# Shaping a minibinder against a dioxygenase LigA domain

The target was an extradiol ring-cleavage dioxygenase LigAB LigA subunit domain-containing protein from a Chloroflexota bacterium, possibly a single domain of the full protein. Its binding site was largely helical, with nonpolar side chains lying among polar and charged ones.

Target sequence: MSLRALIDVTTKLMTDGEYRNLLVNDPEAALGQFNLSPGEREAVRSRDQWLLEECGLEEWTARWMTSLR

Starting binder, 94 residues: MSRVEREARRLKRKIRRLLRRARRLNRRDPGNPYIGLAVNLLKFFLKVLDGMTDEDDEDEVKYIKNVAQKYAEFLEKERREQRRRRRRRRRRRR

Backbone model:
Amino acid sequence: MSLRALIDVTTKLMTDGEYRNLLVNDPEAALGQFNLSPGEREAVRSRDQWLLEECGLEEWTARWMTSLR
Amino acid sequence: MSRVEREARRLKRKIRRLLRRARRLNRRDPGNPYIGLAVNLLKFFLKVLDGMTDEDDEDEVKYIKNVAQKYAEFLEKERREQRRRRRRRRRRRR
């Protein structure tokens, strides 16, 4: 399983404030831009640290995502 | 050594420089969690690149190079913003 889609989402969240708002307000539109597996999509949508780490995301980065609001 | 291996080593040097910059910016602006994120992802890229030694790795090295460039642009933007804050503080002290 490739981490590229997850890294791309994380990079966009880091660099693009409008994308951060899109993820909060319309997760389906935000995540549809990326080739995420169903598991990766659910992990990012829920911002669940366990699911994100199971997809291969590093612990600190997964934890960072859980605090994103 | 192979061309891919040379490219990976060059990319690692660039990422180490970016990591030093990111750590400095993070210390100066600890309230910005996106700088901390950049630090951790750059560290991750170094670990991935440690294993890149043959022609099968070329696509991954190119991918990491492209992502690292996006991080370089983000960090430069933050560096400029931090410099602007310091200049405004010096003027305000008068």
């Amino acid at each position: 399983m490739s981490l590229r889609a997850l890294i791309d989402v994380t990079t966009k969240l880091m660099t693009d404030g409008e994308y951060r708002n899109l993820l909060v307000n319309d997760p389906e539109a935000a995540l549809g831009q990326f080739n995420l597996s169903p598991g990766e999509r659910e992990a990012v949508r829920s911002r669940d640290q366990w699911l994100l780490e199971e997809c291969g995301l590093e612990e600190w980065t997964a934890r960072w995502m859980t605090s994103l609001r | 050594m192979s061309r891919v291996e040379r490219e990976a080593r060059r990319l690692k040097r660039k990422i180490r420089r970016l990591l030093r910059r990111a750590r400095r910016l993070n210390r100066r602006d600890p309230g910005n969690p996106y700088i901390g994120l950049a630090v951790n992802l750059l560290k991750f890229f170094l670990k991935v690149l440690d294993g890149m030694t043959d022609e099968d790795d070329e696509d991954e090295v190119k991918y990491i190079k492209n992502v690292a460039q996006k991080y370089a642009e983000f960090l430069e933007k933050e560096r400029r913003e931090q410099r602007r804050r310091r200049r405004r503080r010096r003027r305000r002290r008068r």

The binder's second helix lay against the target's Met14, Trp60 and Trp64, while its third followed the target surface from Arg4 to Thr15. All structures and outcomes described here were predicted by computation, with the interface as the basis for judgment, and none was measured. Each design was made from the best one so far, called the reference, and compared with it.

## The threonine edge and the Trp60 surface

The first design put lysine in place of the binder's Phe74, a third-helix residue that rested on the target's Met14 and Thr15. The mutation was predicted to be harmless but offered no gain, so it was not kept. Lysine still reached Met14, suggesting that its long hydrocarbon stem could do part of the ring's job.

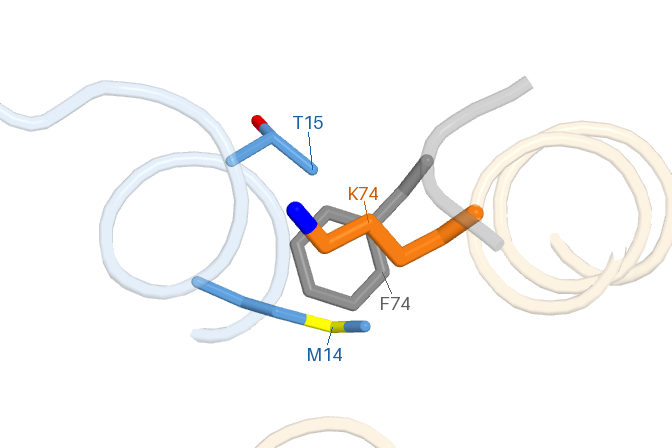
Lysine (orange) in place of the binder's Phe74 (gray), with the target's Met14 and Thr15 in blue. Only one of the repeated predictions is pictured each time, with dashes for its possible hydrogen bonds; the text follows the consensus of the predictions, so the two can differ.

One helical turn away, asparagine was tried in place of Lys70, which lay against the target's Thr11. The design ranked about level with the reference, and lysine stayed. Asparagine made no lasting contact with the target, so the original contact probably contributed little.

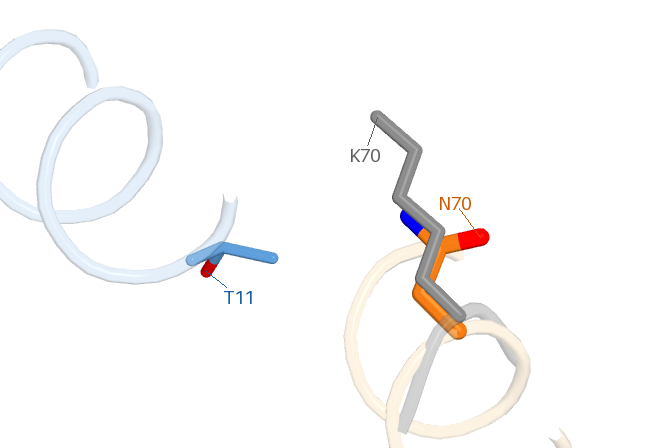
Asparagine in place of Lys70, beside the target's Thr11.

On the binder's second helix, histidine went in place of Asn40, which touched the target's Trp60. This design ranked better and became the reference. Histidine met the same tryptophan, and its flat ring may have offered a broader packing surface than the small amide.

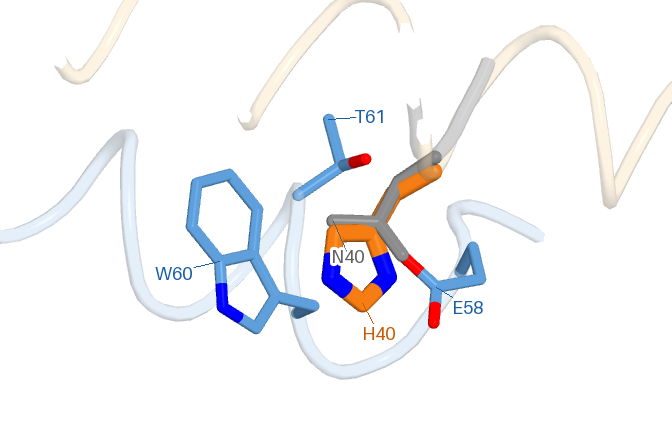
Histidine in place of Asn40, with the target's Glu58, Trp60 and Thr61.

## Around Arg4 and Met14

Aspartate was next put in place of the binder's Glu60. This third-helix glutamate formed a salt bridge with the target's Arg4, and it both touched the target's Met1 and hydrogen-bonded to its backbone. The mutation was predicted to be helpful and was carried forward. Aspartate made the same contacts, which left the gain unexplained, although a shorter side chain generally gives up less freedom when held in a salt bridge.

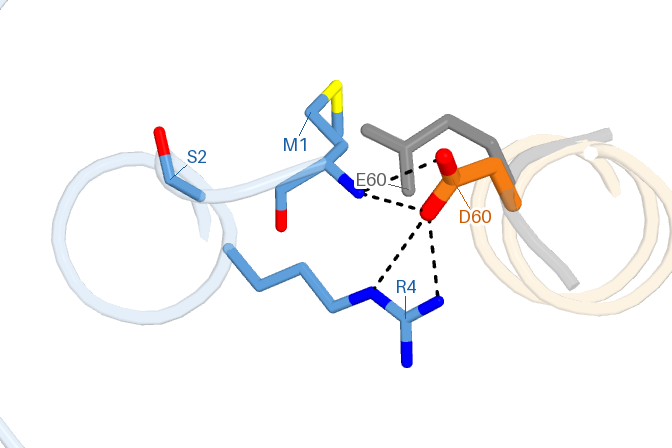
Aspartate in place of Glu60, near the target's Met1, Ser2 and Arg4.

Another design combined threonine in place of Leu37 with arginine in place of Tyr63. On the second helix, the leucine nestled among the target's Thr10, Met14, Trp60, Thr61 and Trp64. On the third, the tyrosine covered the target's Met1, Arg4, Ile7 and Asp8, hydrogen-bonding to Asp8 and the Arg4 backbone. The design ranked far worse and was discarded. No reliable bound arrangement emerged. Threonine may have underfilled a nonpolar hollow, or arginine may have been repelled by Arg4, but the effects could not be separated.

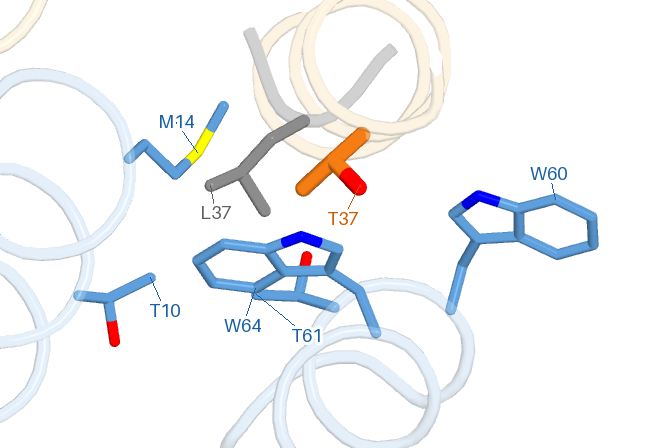
Threonine in place of Leu37, among the target's Thr10, Met14, Trp60, Thr61 and Trp64.

Leucine was then tried in place of Tyr34, a second-helix residue that leaned on the target's Met14, Arg20 and Trp64 and hydrogen-bonded to Arg20. The design came out ahead in the prediction and became the reference. Leucine kept those packing partners without the hydrogen bond, and the binder's His40 gained contact with the target's Glu58. A compact nonpolar group apparently suited this spot better than the bulky ring.

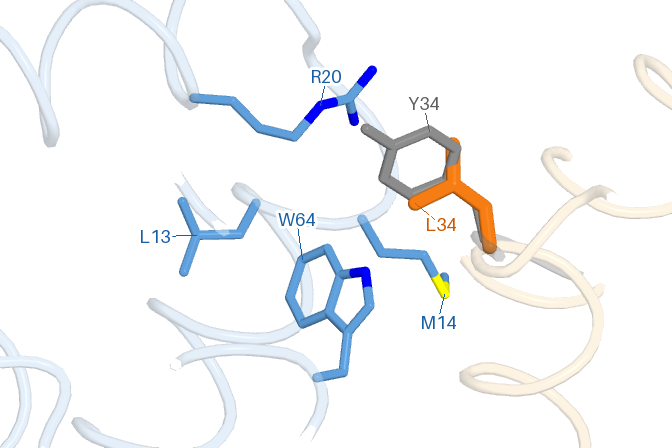
Leucine in place of Tyr34, with the target's Met14, Arg20 and Trp64.

The next design put leucine in place of Phe74, whose ring still lay on the target's Met14 and Thr15. It was predicted to impair binding greatly, and phenylalanine was retained. The new leucine had no stable hold on the target. The binder's Leu34 also parted from the target's Arg20 and Trp64, and its Tyr63 from the target's Ile7. Since lysine had been tolerated here, reaching Met14 seemed to matter more than simply being hydrophobic.

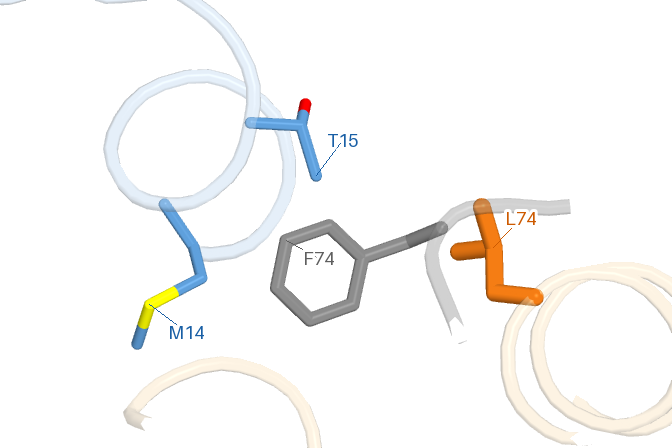
Leucine in place of Phe74, beside the target's Met14 and Thr15.

Nearby on the third helix, histidine went in place of Tyr71, which contacted the target's Thr11 and Met14 and hydrogen-bonded to Thr11. The mutation was predicted to improve binding and was adopted. Histidine touched only Met14, so the contacts alone did not account for the gain. Its smaller ring may have fitted more comfortably between the two proteins.

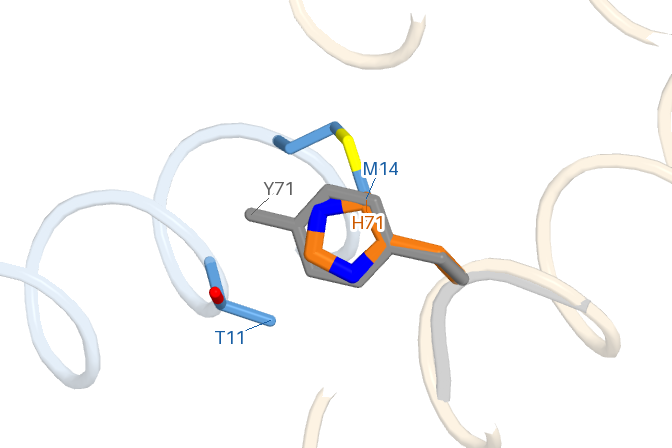
Histidine in place of Tyr71, with the target's Thr11 and Met14.

Tyrosine in place of Ala38 was then paired with leucine in place of Tyr63. The alanine, on the second helix, only grazed the target's Met14, whereas Tyr63 spanned the target's Met1, Arg4, Ile7 and Asp8 with its hydrogen bonds intact. The design came out far behind in the prediction, and neither mutation was kept. The binder could not be placed on the target with confidence. Crowding at position 38 and loss of the ring at position 63 were both plausible causes.

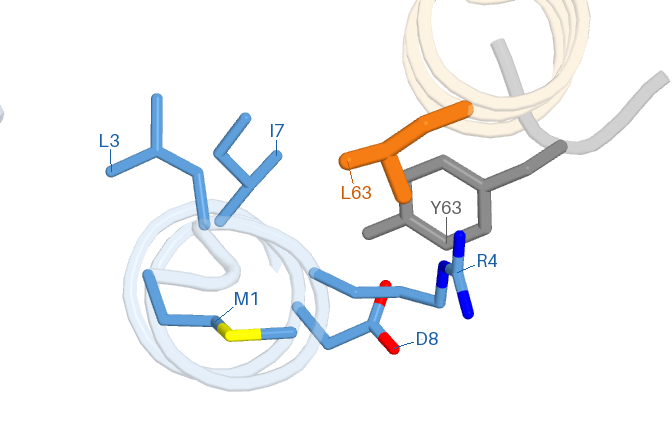
Leucine in place of Tyr63, near the target's Met1, Arg4, Ile7 and Asp8.

Glutamine was tried in place of the binder's His71, which rested on the target's Met14. The design ranked worse, so histidine stayed. Glutamine still touched Met14, but the binder's Leu34 traded the target's Arg20 for Met14, and its Phe74 lost the target's Thr15. A small rigid ring perhaps held this region in register better than a flexible amide.

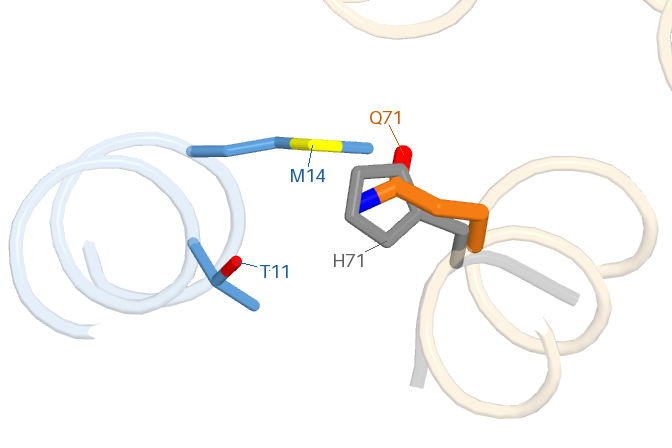
Glutamine in place of His71, beside the target's Thr11 and Met14.

## The Ile7 patch and the interface margins

Two second-helix mutations came together: glutamine in place of Gly36, which just brushed the target's Trp60, and methionine in place of Val48, which touched the target's Met1. The design ranked better, and both were carried forward. Glutamine settled against Trp60, while methionine reached the target's Ile7 as well as Met1. Elsewhere, the binder's Leu37 lost the target's Thr10, and its Ile64 lost Met1. Longer reach may have helped, as may the greater helix-forming tendency of both new residues, but neither mutation could be credited alone.

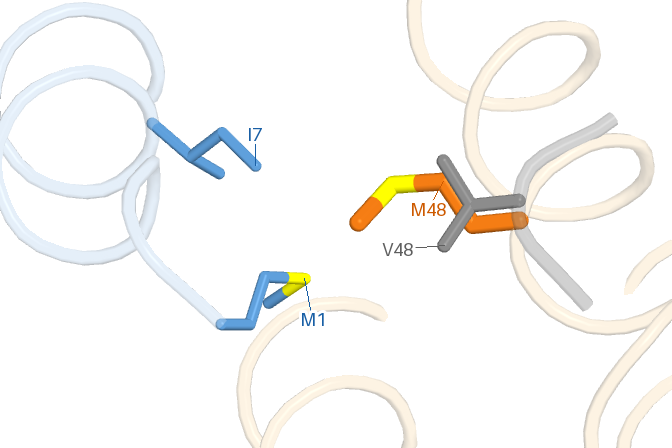
Methionine in place of Val48, with the target's Met1 and Ile7.

Alanine went in place of Glu73, a third-helix residue with no persistent partner on the target. The mutation was predicted to be harmless, and the reference was left unchanged. Alanine likewise stayed clear of the target, suggesting that this position had little role in recognition.

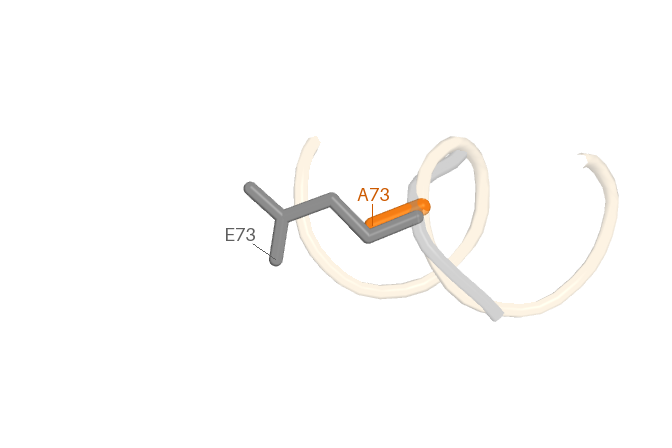
Alanine in place of Glu73, with no target residue near enough to be shown.

On the second helix, methionine in place of Leu41 was combined with glutamine in place of Phe44. The leucine had touched the target's Thr10, and the phenylalanine its Leu3 and Ile7. The pair was predicted to improve binding and entered the reference.

Methionine kept the Thr10 contact. Glutamine took new partners in a target loop, hydrogen-bonding to the backbone of Gly56 and Glu58 and lying against Leu57 and Glu58. The binder's Val67 also gained contact with the target's Ile7. An amide can both donate and accept hydrogen bonds, which suits exposed loop backbone. That offered a likely reason for the gain, though the methionine's share remained unknown.

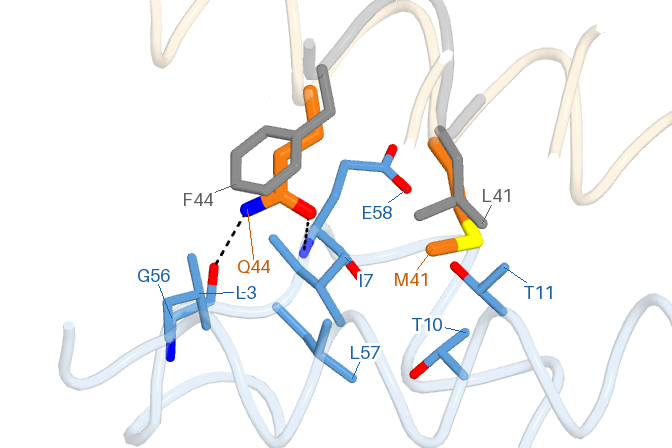
Glutamine in place of Phe44 and methionine in place of Leu41, with the target's Leu3, Ile7, Thr10, Gly56, Leu57 and Glu58.

Phenylalanine was then put in place of Tyr63, which lay across the target's Arg4, Ile7 and Asp8 and hydrogen-bonded to Asp8 and the Arg4 backbone. The design ranked about the same, and tyrosine remained. Phenylalanine preserved the packing without those hydrogen bonds, and a bond from the backbone of the binder's Asp59 to Arg4 also disappeared. The ring therefore seemed more important than its hydroxyl group.

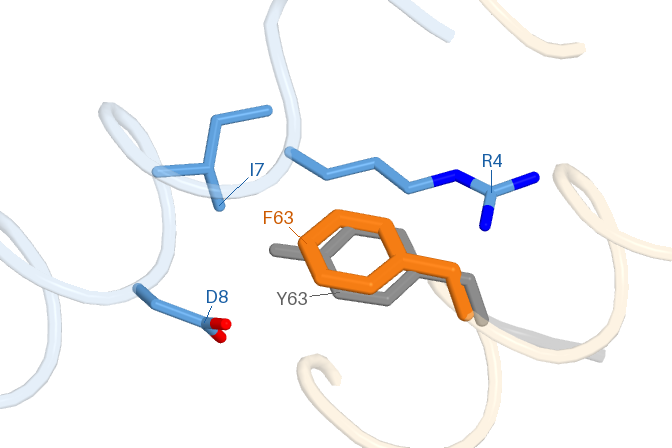
Phenylalanine in place of Tyr63, beside the target's Arg4, Ile7 and Asp8.

## Arg20 and the tryptophan pair

Near the start of the second helix, glycine in place of Pro33 accompanied aspartate in place of Leu34. The proline only skimmed the target's Trp60 and Trp64, and the leucine rested on its Arg20. The combination was predicted to be harmful and was dropped. Glycine remained at the fringe of the tryptophans, aspartate formed a salt bridge with Arg20, and the binder's Leu37 regained the target's Thr10. The charge pair may not have repaid the cost of shedding water, or glycine may have loosened the helix.

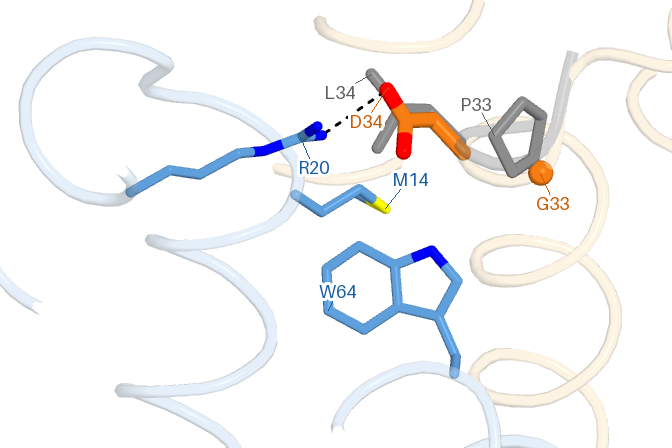
Aspartate in place of Leu34 and glycine in place of Pro33, with the target's Met14, Arg20 and Trp64.

Leucine was tried in place of His40, which by now touched the target's Trp60 and Glu58 and hydrogen-bonded to the glutamate. The design ranked far worse, and histidine was kept. Leucine contacted only Trp60. The binder's Gln36 and Leu37 both lost that tryptophan, and Leu37 also lost the target's Thr61. New contacts arose with the target's Thr10, Met14 and Trp64, but evidently did not compensate. Histidine probably suited this position because it could serve an aromatic neighbor and an acidic one at once.

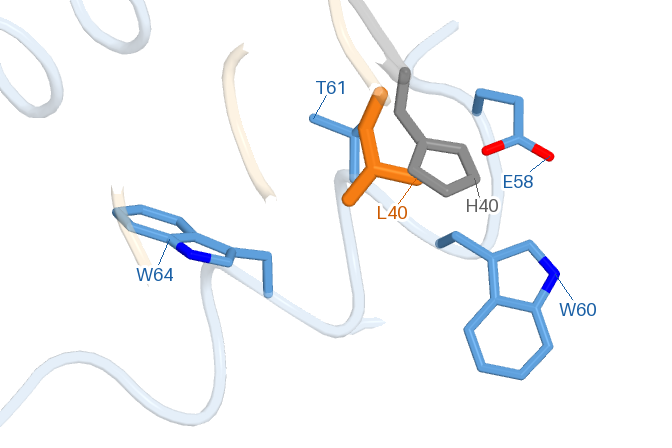
Leucine in place of His40, near the target's Glu58, Trp60, Thr61 and Trp64.

Methionine in place of Leu37 was paired with isoleucine in place of Phe45, also on the second helix. The leucine sat among the target's Met14, Trp60, Thr61 and Trp64, and the phenylalanine lay on its Ile7. The design came out far behind in the prediction and was set aside.

Methionine kept the leucine's partners and added the target's Thr10, but isoleucine scarcely reached Ile7. The binder's Met41 and Gln44 picked up Ile7 and its Leu34 picked up Met14, while its Asp59 and Val67 lost the target's Arg4 and Thr11, respectively. Either mutation might have disturbed the fit, and the added contacts were no guarantee of a better interface.

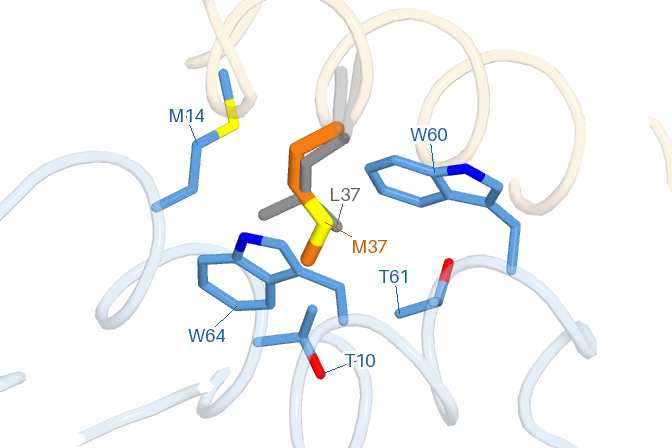
Methionine in place of Leu37, among the target's Thr10, Met14, Trp60, Thr61 and Trp64.

## The whole interface

The best design was the one that introduced Met41 and Gln44. It also carried Leu34, Gln36, His40, Met48, Asp60 and His71 from earlier references. It ranked far better than the starting binder, and its interface was predicted with confidence.

Final sequence: MSRVEREARRLKRKIRRLLRRARRLNRRDPGNPLIQLAVHMLKQFLKMLDGMTDEDDEDDVKYIKNVAQKHAEFLEKERREQRRRRRRRRRRRR

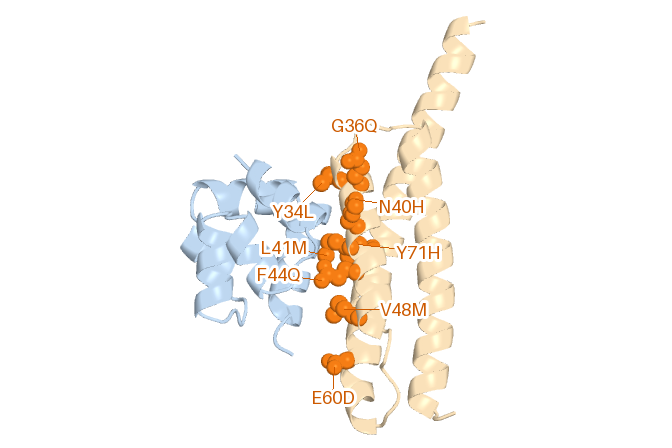
The final complex, with the target in pale blue, the binder in pale orange and the side chains that differ from the start as orange spheres.

On the binder's second helix, the predictions favored a compact nonpolar residue at 34 beside the target's Arg20, and a polar ring at 40 between the target's Glu58 and Trp60. Leucine at 37 filled the space by the target's Met14 and tryptophans, and phenylalanine at 45 covered its Ile7. Glutamines at 36 and 44 reached the target's Trp60 and loop backbone, respectively, but were tested only together with methionines at 48 and 41.

On the third helix, the predictions favored a short acid at 60 for the target's Arg4, an aromatic ring at 63, a small ring at 71, and a side chain at 74 long enough to reach the target's Met14. The changes tried at 70 and 73 mattered little.

The predictions argued against leucine at binder positions 40 or 74 and glutamine at 71. Less directly, paired mutations cautioned against replacing the binder's Leu37 or Phe45, removing the ring at 63, adding bulk at 38, or combining glycine at 33 with an acid at 34.